Side-chain replacements in a minibinder against hydrogenase 3 maturation protease

The starting design was a helical minibinder of 64 residues, modelled with helices 1 and 3 lying against hydrogenase 3 maturation protease from an unclassified Methanoregula. Structures and outcomes alike came from computation, and none was measured in an assay.

Target sequence: MTLPENRDIADRLNNRLSGATRIAVVGVGDETSPTDCLGMLAARDIEIKKIPGIKVFFGGTVPESTTAPIRQYHPHHILILDAAEMNARPGTLDIIGPGEISAGLLSTHAIPLTVLMEYLEKDTGAVVTLLGIQPITDSDEADASREWEYFRESVAGLIAVLSGRMRKGDSNVPSHE

Starting binder sequence: DIDELIRIVRRFFKENGASDSDRSKAQKLVDDFKNGNISEEELIREFFRVLSEVAAEARRRRRR

The predicted pose of the binder on its target:
Amino acid sequence: MTLPENRDIADRLNNRLSGATRIAVVGVGDETSPTDCLGMLAARDIEIKKIPGIKVFFGGTVPESTTAPIRQYHPHHILILDAAEMNARPGTLDIIGPGEISAGLLSTHAIPLTVLMEYLEKDTGAVVTLLGIQPITDSDEADASREWEYFRESVAGLIAVLSGRMRKGDSNVPSHE
Amino acid sequence: DIDELIRIVRRFFKENGASDSDRSKAQKLVDDFKNGNISEEELIREFFRVLSEVAAEARRRRRR
Repeated sequence: MTLPENRDIADRLNNRLSGATRIAVVGVGDETSPTDCLGMLAARDIEIKKIPGIKVFFGGTVPESTTAPIRQYHPHHILILDAAEMNARPGTLDIIGPGEISAGLLSTHAIPLTVLMEYLEKDTGAVVTLLGIQPITDSDEADASREWEYFRESVAGLIAVLSGRMRKGDSNVPSHE
Repeated sequence: DIDELIRIVRRFFKENGASDSDRSKAQKLVDDFKNGNISEEELIREFFRVLSEVAAEARRRRRR
């Protein structure tokens, strides 16, 4: 049974991406940290798919280093992927609004993201969206395996949204969906 | 536009209670950039280092 929040995020993301033909995806976080690597891992999974109209930028712990390359790409939309404490099921993806960032920033590098997002928006004219990813529990227990599986499913859902939009849904199979 | 970033950074400082030391560091970076002593890329990188310090200080004040 598909969780309602997974369907809801796909719909909300589709609405935000309406009309975008060039999308920058920015991975953020420390790849060596189990609780802070998920943004980078999600970005790598997306990059491997080579989706037309998607360009992936690996910001790591210095995402501000991507501002010039992103400007040169001229994106219509910028998706930033970062681990964030959202009191959700580990591996959950969700859109984080500016007020939520200000009220409850959850990692040291995430706090400057409000500045980075506003700057990117003003500098490039793109719509900027933060996709938070609820951290995996830092444990060797069997539950960690299920959390990693759910994370992978969440990323697969994101990839499906991105792939479907970039192919423009050219109506080869209009009524089955 | 770097002037836009400077305005955004100053707002962030006000909202997060940046110290006089943090504000002085940021102003020196702006001056160095405008005098040609550092590049735009260096300014952006150094701004984000100061932003991270301001955020860490604000977090400490919240709980200790």

The binder's Ile8, Phe12, Phe48 and Leu51 converged on target Val115, within a hydrophobic patch that included Ile111, Pro112, Leu116 and Tyr119. Binder Leu5, Ile44 and Ala55 rested against target Tyr119, Glu64 and Ile111, respectively. Around this packing, binder Glu4, Arg11 and Glu40 formed salt bridges with target Lys122, Glu118 and Arg71, in that order.

1. Alanine in place of Leu5, with aspartate in place of Glu40, greatly reduced predicted binding relative to the starting design. On helix 1, alanine no longer reached target Tyr119. On helix 3, the shorter acid lost the salt bridge to target Arg71, and binder Ile44 came away from target Glu64. Either shortening could have contributed, and neither was kept.

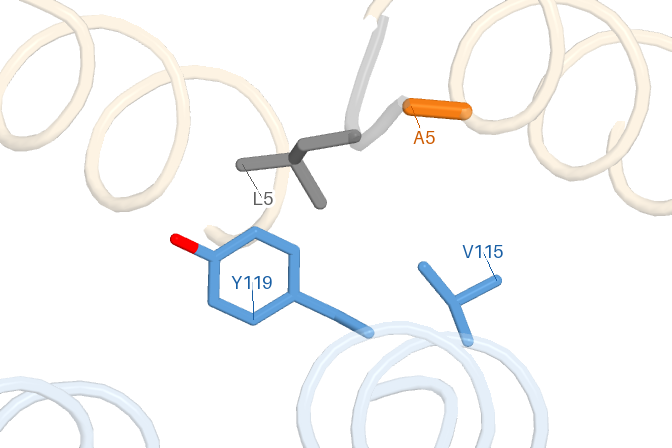
Alanine in place of Leu5 near target Val115 and Tyr119, with the old side chain gray, the new one orange and target residues blue. Each close-up shows one of several predicted models, with close polar atoms joined by dashes; a bond that most other predictions lack is treated as absent in the text.

2. With valine in place of Ile8 and leucine in place of Ser52, the binder was predicted to grip the target far less well than the starting design. Ile8 had spanned target Val115, Glu118 and Tyr119, whereas valine, one carbon smaller, only grazed Val115. Binder Asp1 also lost its backbone hydrogen bond to target Asp123. New packing between Leu52 and target Ile111 apparently did not compensate.

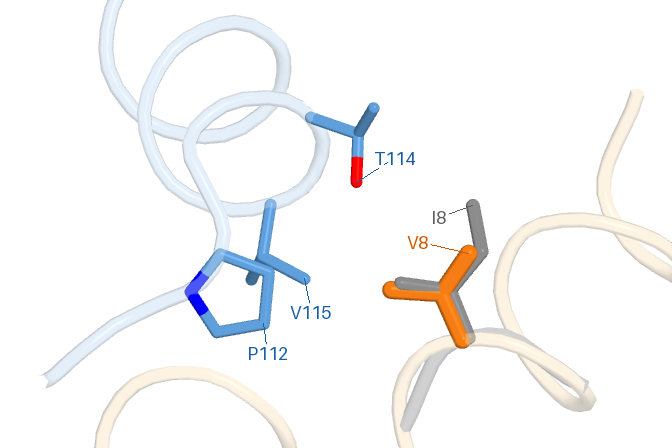
Valine in place of Ile8 near target Pro112, Thr114 and Val115, with the old binder laid onto the new pose.

3. Glycine in place of Asp1 and isoleucine in place of Ala56, when put into the starting design, shifted predicted binding favorably. At the binder's N-terminus, glycine gave up the hydrogen bond to target Asp123 and only brushed that residue and Tyr119. On helix 3, isoleucine reached target Ala110, where alanine had made no lasting contact. The added packing may have helped, as may removing an acid beside the target's aspartate. Both replacements were carried forward.

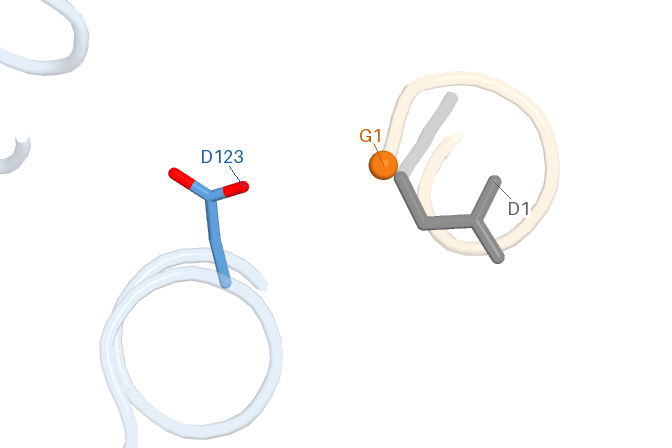
Glycine in place of Asp1, shown with target Asp123.

4. The computed verdict on isoleucine in place of Leu5, glutamine in place of Phe48, lysine in place of Arg59 and glutamate in place of Arg62 was much weaker binding than in the best design so far. The variant could not be placed reliably on the target, so its contacts were unknown. Phe48 had covered target Glu64, Pro112, Val115 and Leu116, making the exchange of its ring for a polar amide a plausible, though unisolated, cause.

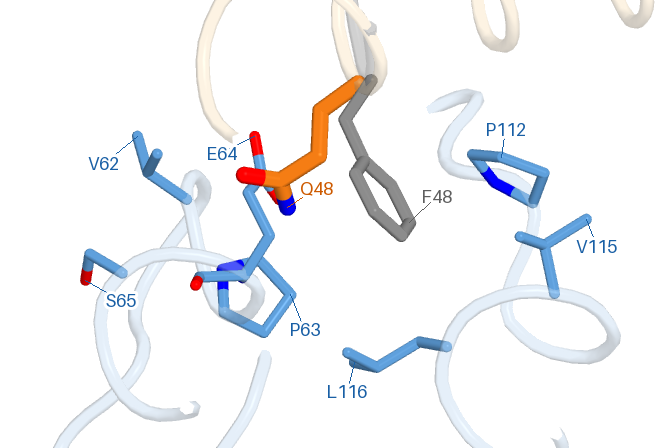
Glutamine in place of Phe48 near target Glu64, Pro112, Val115 and Leu116, with the variant laid onto the earlier design's pose.

5. When the binder received histidine in place of Phe12 and methionine in place of Ser52, predicted affinity fell. In the best design so far, Phe12 lay against target Pro112 and Val115; the smaller, more polar histidine retained only Val115. Methionine traded serine's hydrogen bond to the backbone of target Ala110 for packing against target Thr108 and His109. Binder Ala55 gained contact with target Ile111, but Glu40 lost its salt bridge and Ile56 its packing, so the cost may have been spread across the interface.

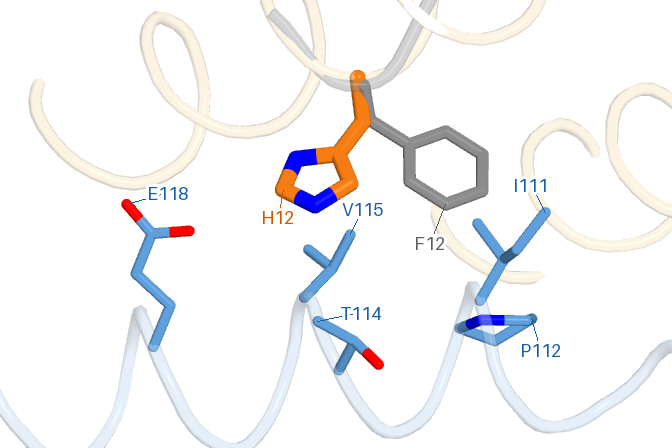
Histidine in place of Phe12, shown with target Ile111, Pro112 and Val115.

6. Introducing proline in place of Ile2, valine in place of Glu4, proline in place of Arg7 and arginine in place of Ser52 brought an improvement in predicted binding. Arg52 exchanged serine's bond to target Ala110 for a hydrogen bond to the backbone of target Thr61, a salt bridge with Glu64 and packing against Ile111. Its long stem and charged tip appeared well suited to this mixed surface. Val4 settled against target Tyr119 and Lys122, where glutamate had by then only skimmed Lys122, and binder Gly1 gained backbone hydrogen bonds to target Tyr119 and Asp123. Positions 2 and 7 made no lasting target contact before or after. All four replacements were carried forward, their separate contributions unresolved.

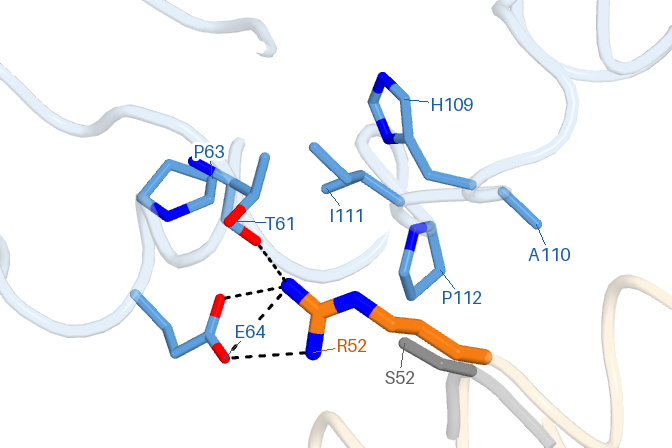
Arginine in place of Ser52, shown with target Thr61, Glu64, Ala110 and Ile111.

7. The predicted effect of methionine in place of both Leu5 and Glu40, valine in place of Ile44 and glutamine in place of Arg59 was to reduce binding relative to the best design so far. Met5 still met target Tyr119, Val44 still met target Glu64, and position 59 remained peripheral. The clearest loss, and a possible cause, was the salt bridge to target Arg71, which uncharged Met40 could not form.

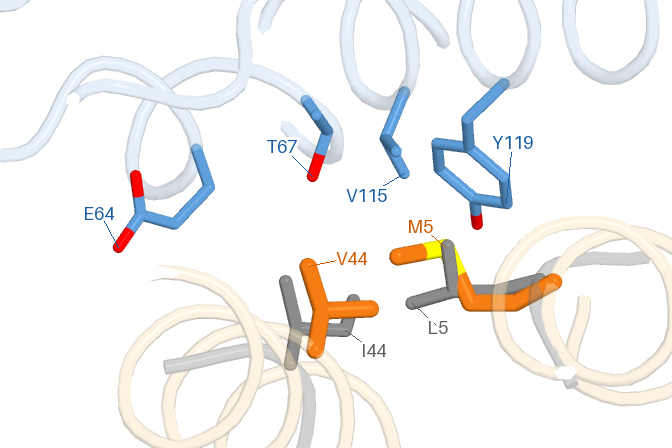
Valine in place of Ile44 and methionine in place of Leu5, shown with target Glu64, Thr67, Val115 and Tyr119.

8. With phenylalanine in place of Ile8 and asparagine in place of Arg59, the modelled grip on the target was far weaker. The ring retained isoleucine's partners and added target Lys122, while Asn59 reached target Ile111. Binder Val4 and Phe48 also gained contacts, but Phe12, Phe48 and Leu51 all lost their packing against target Pro112. Extra bulk at position 8 may have tilted the binder away from that proline.

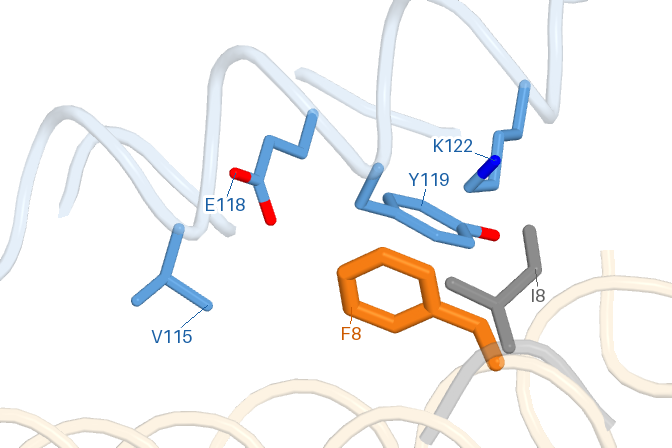
Phenylalanine in place of Ile8 near target Val115, Glu118, Tyr119 and Lys122, with the old binder laid onto the new pose.

9. Asparagine in place of Gly1, phenylalanine in place of Leu5, arginine in place of Leu51 and methionine in place of Arg62, added to the best design so far, shifted predicted binding very unfavorably. Arg51 kept target Pro112 but lost Val115, suggesting that a charge suited this hydrophobic patch poorly. Asn1 and Phe5 still engaged target Tyr119, although the backbone bond to Asp123 disappeared. Binder Phe12 also left target Pro112, and Arg52 lost its bond to target Thr61. Binder position 62 stayed outside the interface.

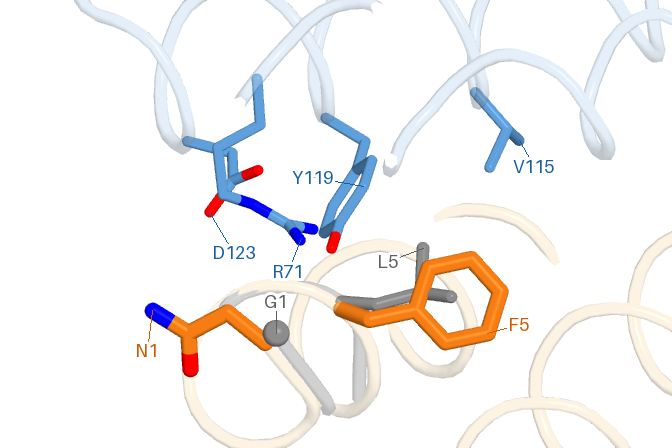
Asparagine in place of Gly1 and phenylalanine in place of Leu5, shown with target Arg71, Val115, Tyr119 and Asp123.

10. The verdict on leucine in place of Ile8 and valine in place of Ile44 was essentially unchanged predicted binding. Leucine kept target Glu118 and Tyr119 and exchanged Val115 for Lys122, while valine preserved the contact with target Glu64. Taken with trials 2 and 8, this suggested that position 8 preferred an aliphatic side chain of isoleucine's size. Neither replacement was adopted.

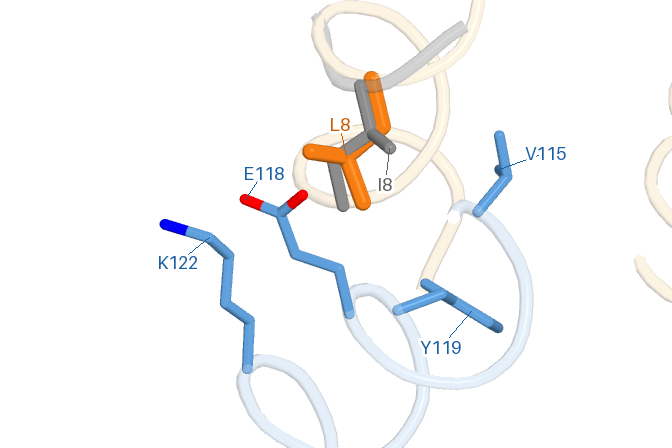
Leucine in place of Ile8, shown with target Val115, Glu118, Tyr119 and Lys122.

11. When aspartate was put in place of Glu41 and methionine in place of Phe47, predicted affinity held about level. Neither original helix 3 residue had engaged the target consistently. Asp41 only grazed target Ala68 and Met47 formed no lasting contact, in keeping with a minor role for both positions. The best design so far was retained.

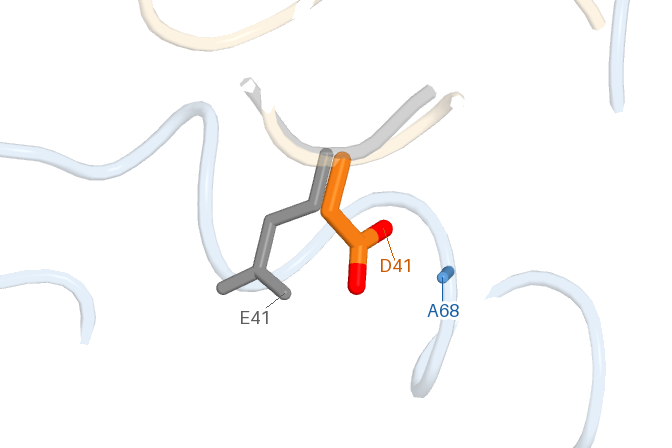
Aspartate in place of Glu41, shown with target Ala68.

12. Introducing tyrosine in place of Phe12, again with aspartate in place of Glu41, produced no appreciable shift in predicted binding. Unlike histidine earlier, tyrosine preserved packing against both target Pro112 and Val115, presumably because it retained the six-membered aromatic ring. Asp41 again just reached target Ala68. The pair was not carried forward.

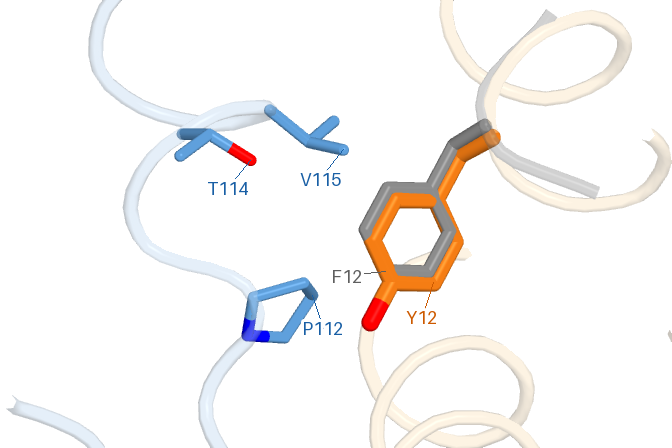
Tyrosine in place of Phe12, shown with target Pro112, Thr114 and Val115.

13. What tyrosine in place of each of Val4, Arg11 and Arg52, with aspartate in place of Ile44, did to predicted binding was to reduce it sharply. No dependable arrangement of the complex emerged, leaving only the old contacts as a guide. The replacements removed the positive charges paired with target Glu118 and Glu64 and put an acid where Ile44 had rested on Glu64. Poorer charge matching was therefore a reasonable inference.

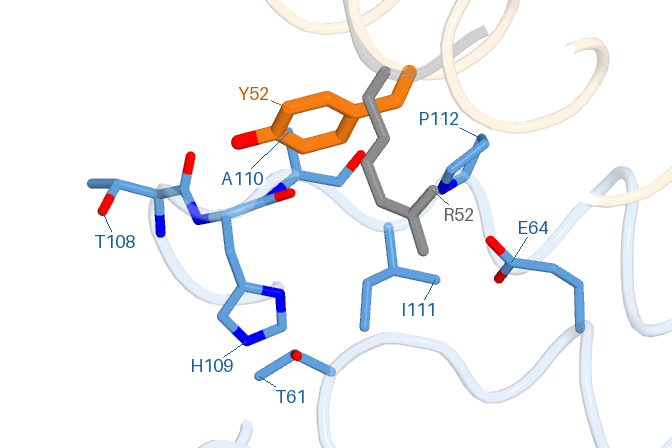
Tyrosine in place of Arg52 near target Thr61, Glu64 and Ile111, with the variant laid onto the earlier design's pose.

14. With lysine in place of Arg45 and valine in place of Ala55, the binder was expected to grip about as well as the best design so far. Lysine preserved both the positive charge and a glancing contact with target Glu64. Valine added packing against target Ala110 without evident benefit, perhaps because binder Ile56 already covered that residue. Neither replacement was kept.

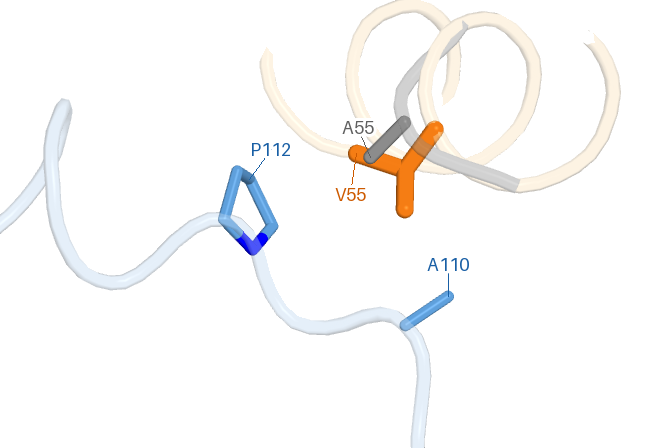
Valine in place of Ala55, shown with target Ala110 and Pro112.

15. Threonine in place of Val4, tryptophan in place of Phe12, methionine in place of Phe48 and lysine in place of Arg52, made in the best design so far, shifted computed binding unfavorably. On helix 1, both new residues kept the old packing, and Trp12 added a hydrogen bond to target Thr114. On helix 3, Met48 lost target Pro112 and Val115, while Lys52 merely brushed the target, without arginine's bonds to Thr61 and Glu64. These losses seemed the likelier cause, suggesting that positive charge alone was insufficient at position 52.

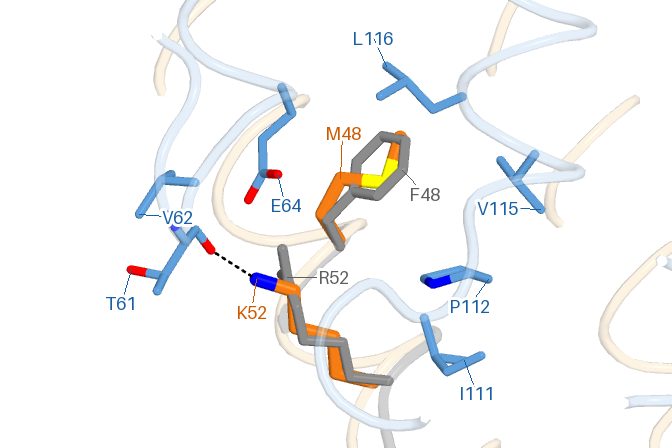
Lysine in place of Arg52 and methionine in place of Phe48, shown with target Thr61, Glu64, Pro112 and Val115.

16. The computed verdict on proline in place of Ile8 and asparagine in place of Leu51 was greatly reduced binding. Both positions lost target Val115, with Pro8 retaining only target Glu118 and Asn51 only target Pro112. Binder Gly1 also lost its backbone hydrogen bonds. Poorer coverage of Val115 probably mattered, and proline, which lacks a backbone amide hydrogen, may have disturbed helix 1.

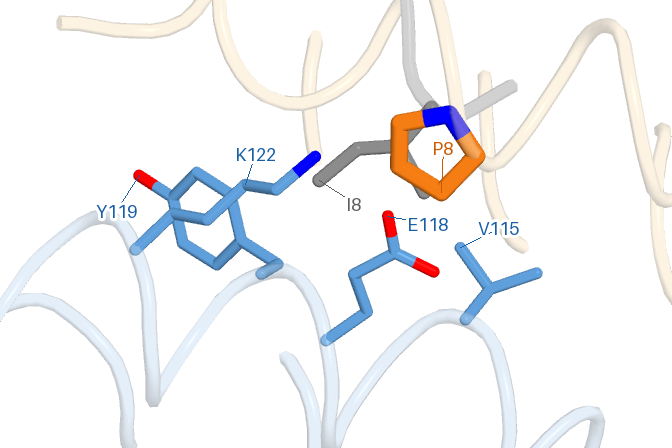
Proline in place of Ile8, shown with target Val115, Glu118, Tyr119 and Lys122.

17. When the binder received isoleucine in place of Gly1, lysine in place of Ile8, valine in place of Arg45 and leucine in place of Phe48, predicted affinity fell steeply. The binder sat differently on the target. Lys8 lay against target Ile111 instead of Val115, Glu118 and Tyr119, and Ile1 lacked glycine's backbone bonds. Leu48 kept the ring's partners and Val45 remained marginal, so the helix 1 end, with its new charge at a hydrophobic position, was the more probable source of the decline.

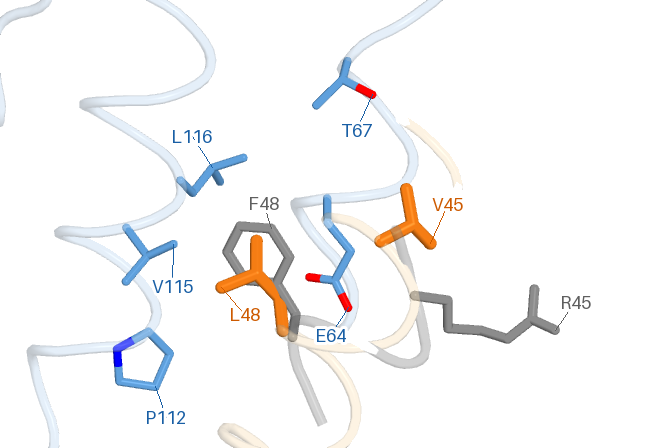
Leucine in place of Phe48 and valine in place of Arg45, shown with target Glu64, Pro112, Val115 and Leu116.

The best design overall came from trial 6 and was predicted to bind better than the start, with a confidently modelled interface. It combined Gly1 and Ile56 from trial 3 with Pro2, Val4, Pro7 and Arg52.

Final binder sequence: GPDVLIPIVRRFFKENGASDSDRSKAQKLVDDFKNGNISEEELIREFFRVLREVAIEARRRRRR

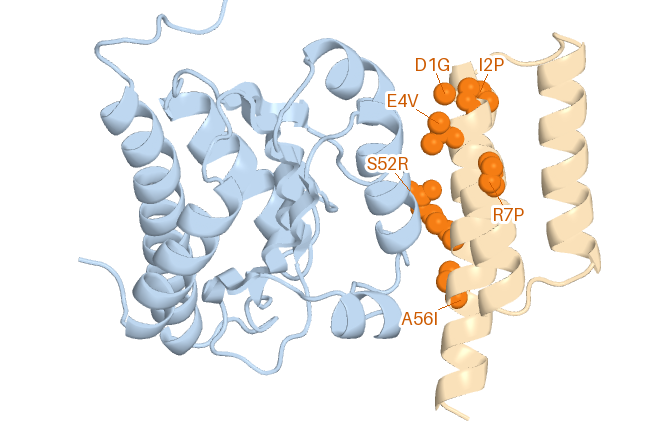
The whole final complex, with the target pale blue, the binder pale orange and side chains that differ from the start as orange spheres.

The predictions favored a binder that covered target Pro112, Val115 and Tyr119 with closely fitted hydrophobic side chains: leucine at positions 5 and 51, isoleucine or leucine at 8, phenylalanine or tyrosine at 12, and phenylalanine at 48. Around these, they favored complementary charges with enough reach, namely Glu40 opposite target Arg71, Arg11 opposite target Glu118, and Arg52 joining target Glu64 to the backbone of Thr61. At the edges, the preferred design placed Gly1 and Val4 by target Tyr119, and Ile56 on target Ala110. Because replacements were always made in groups, these individual preferences remained inferences. With that limit, the predictions argued against a smaller, bulkier or charged residue or a proline at position 8, polar residues at 48 and 51, shortened side chains at 5 and 40, loss of the salt bridges, and an acid at 44 facing target Glu64.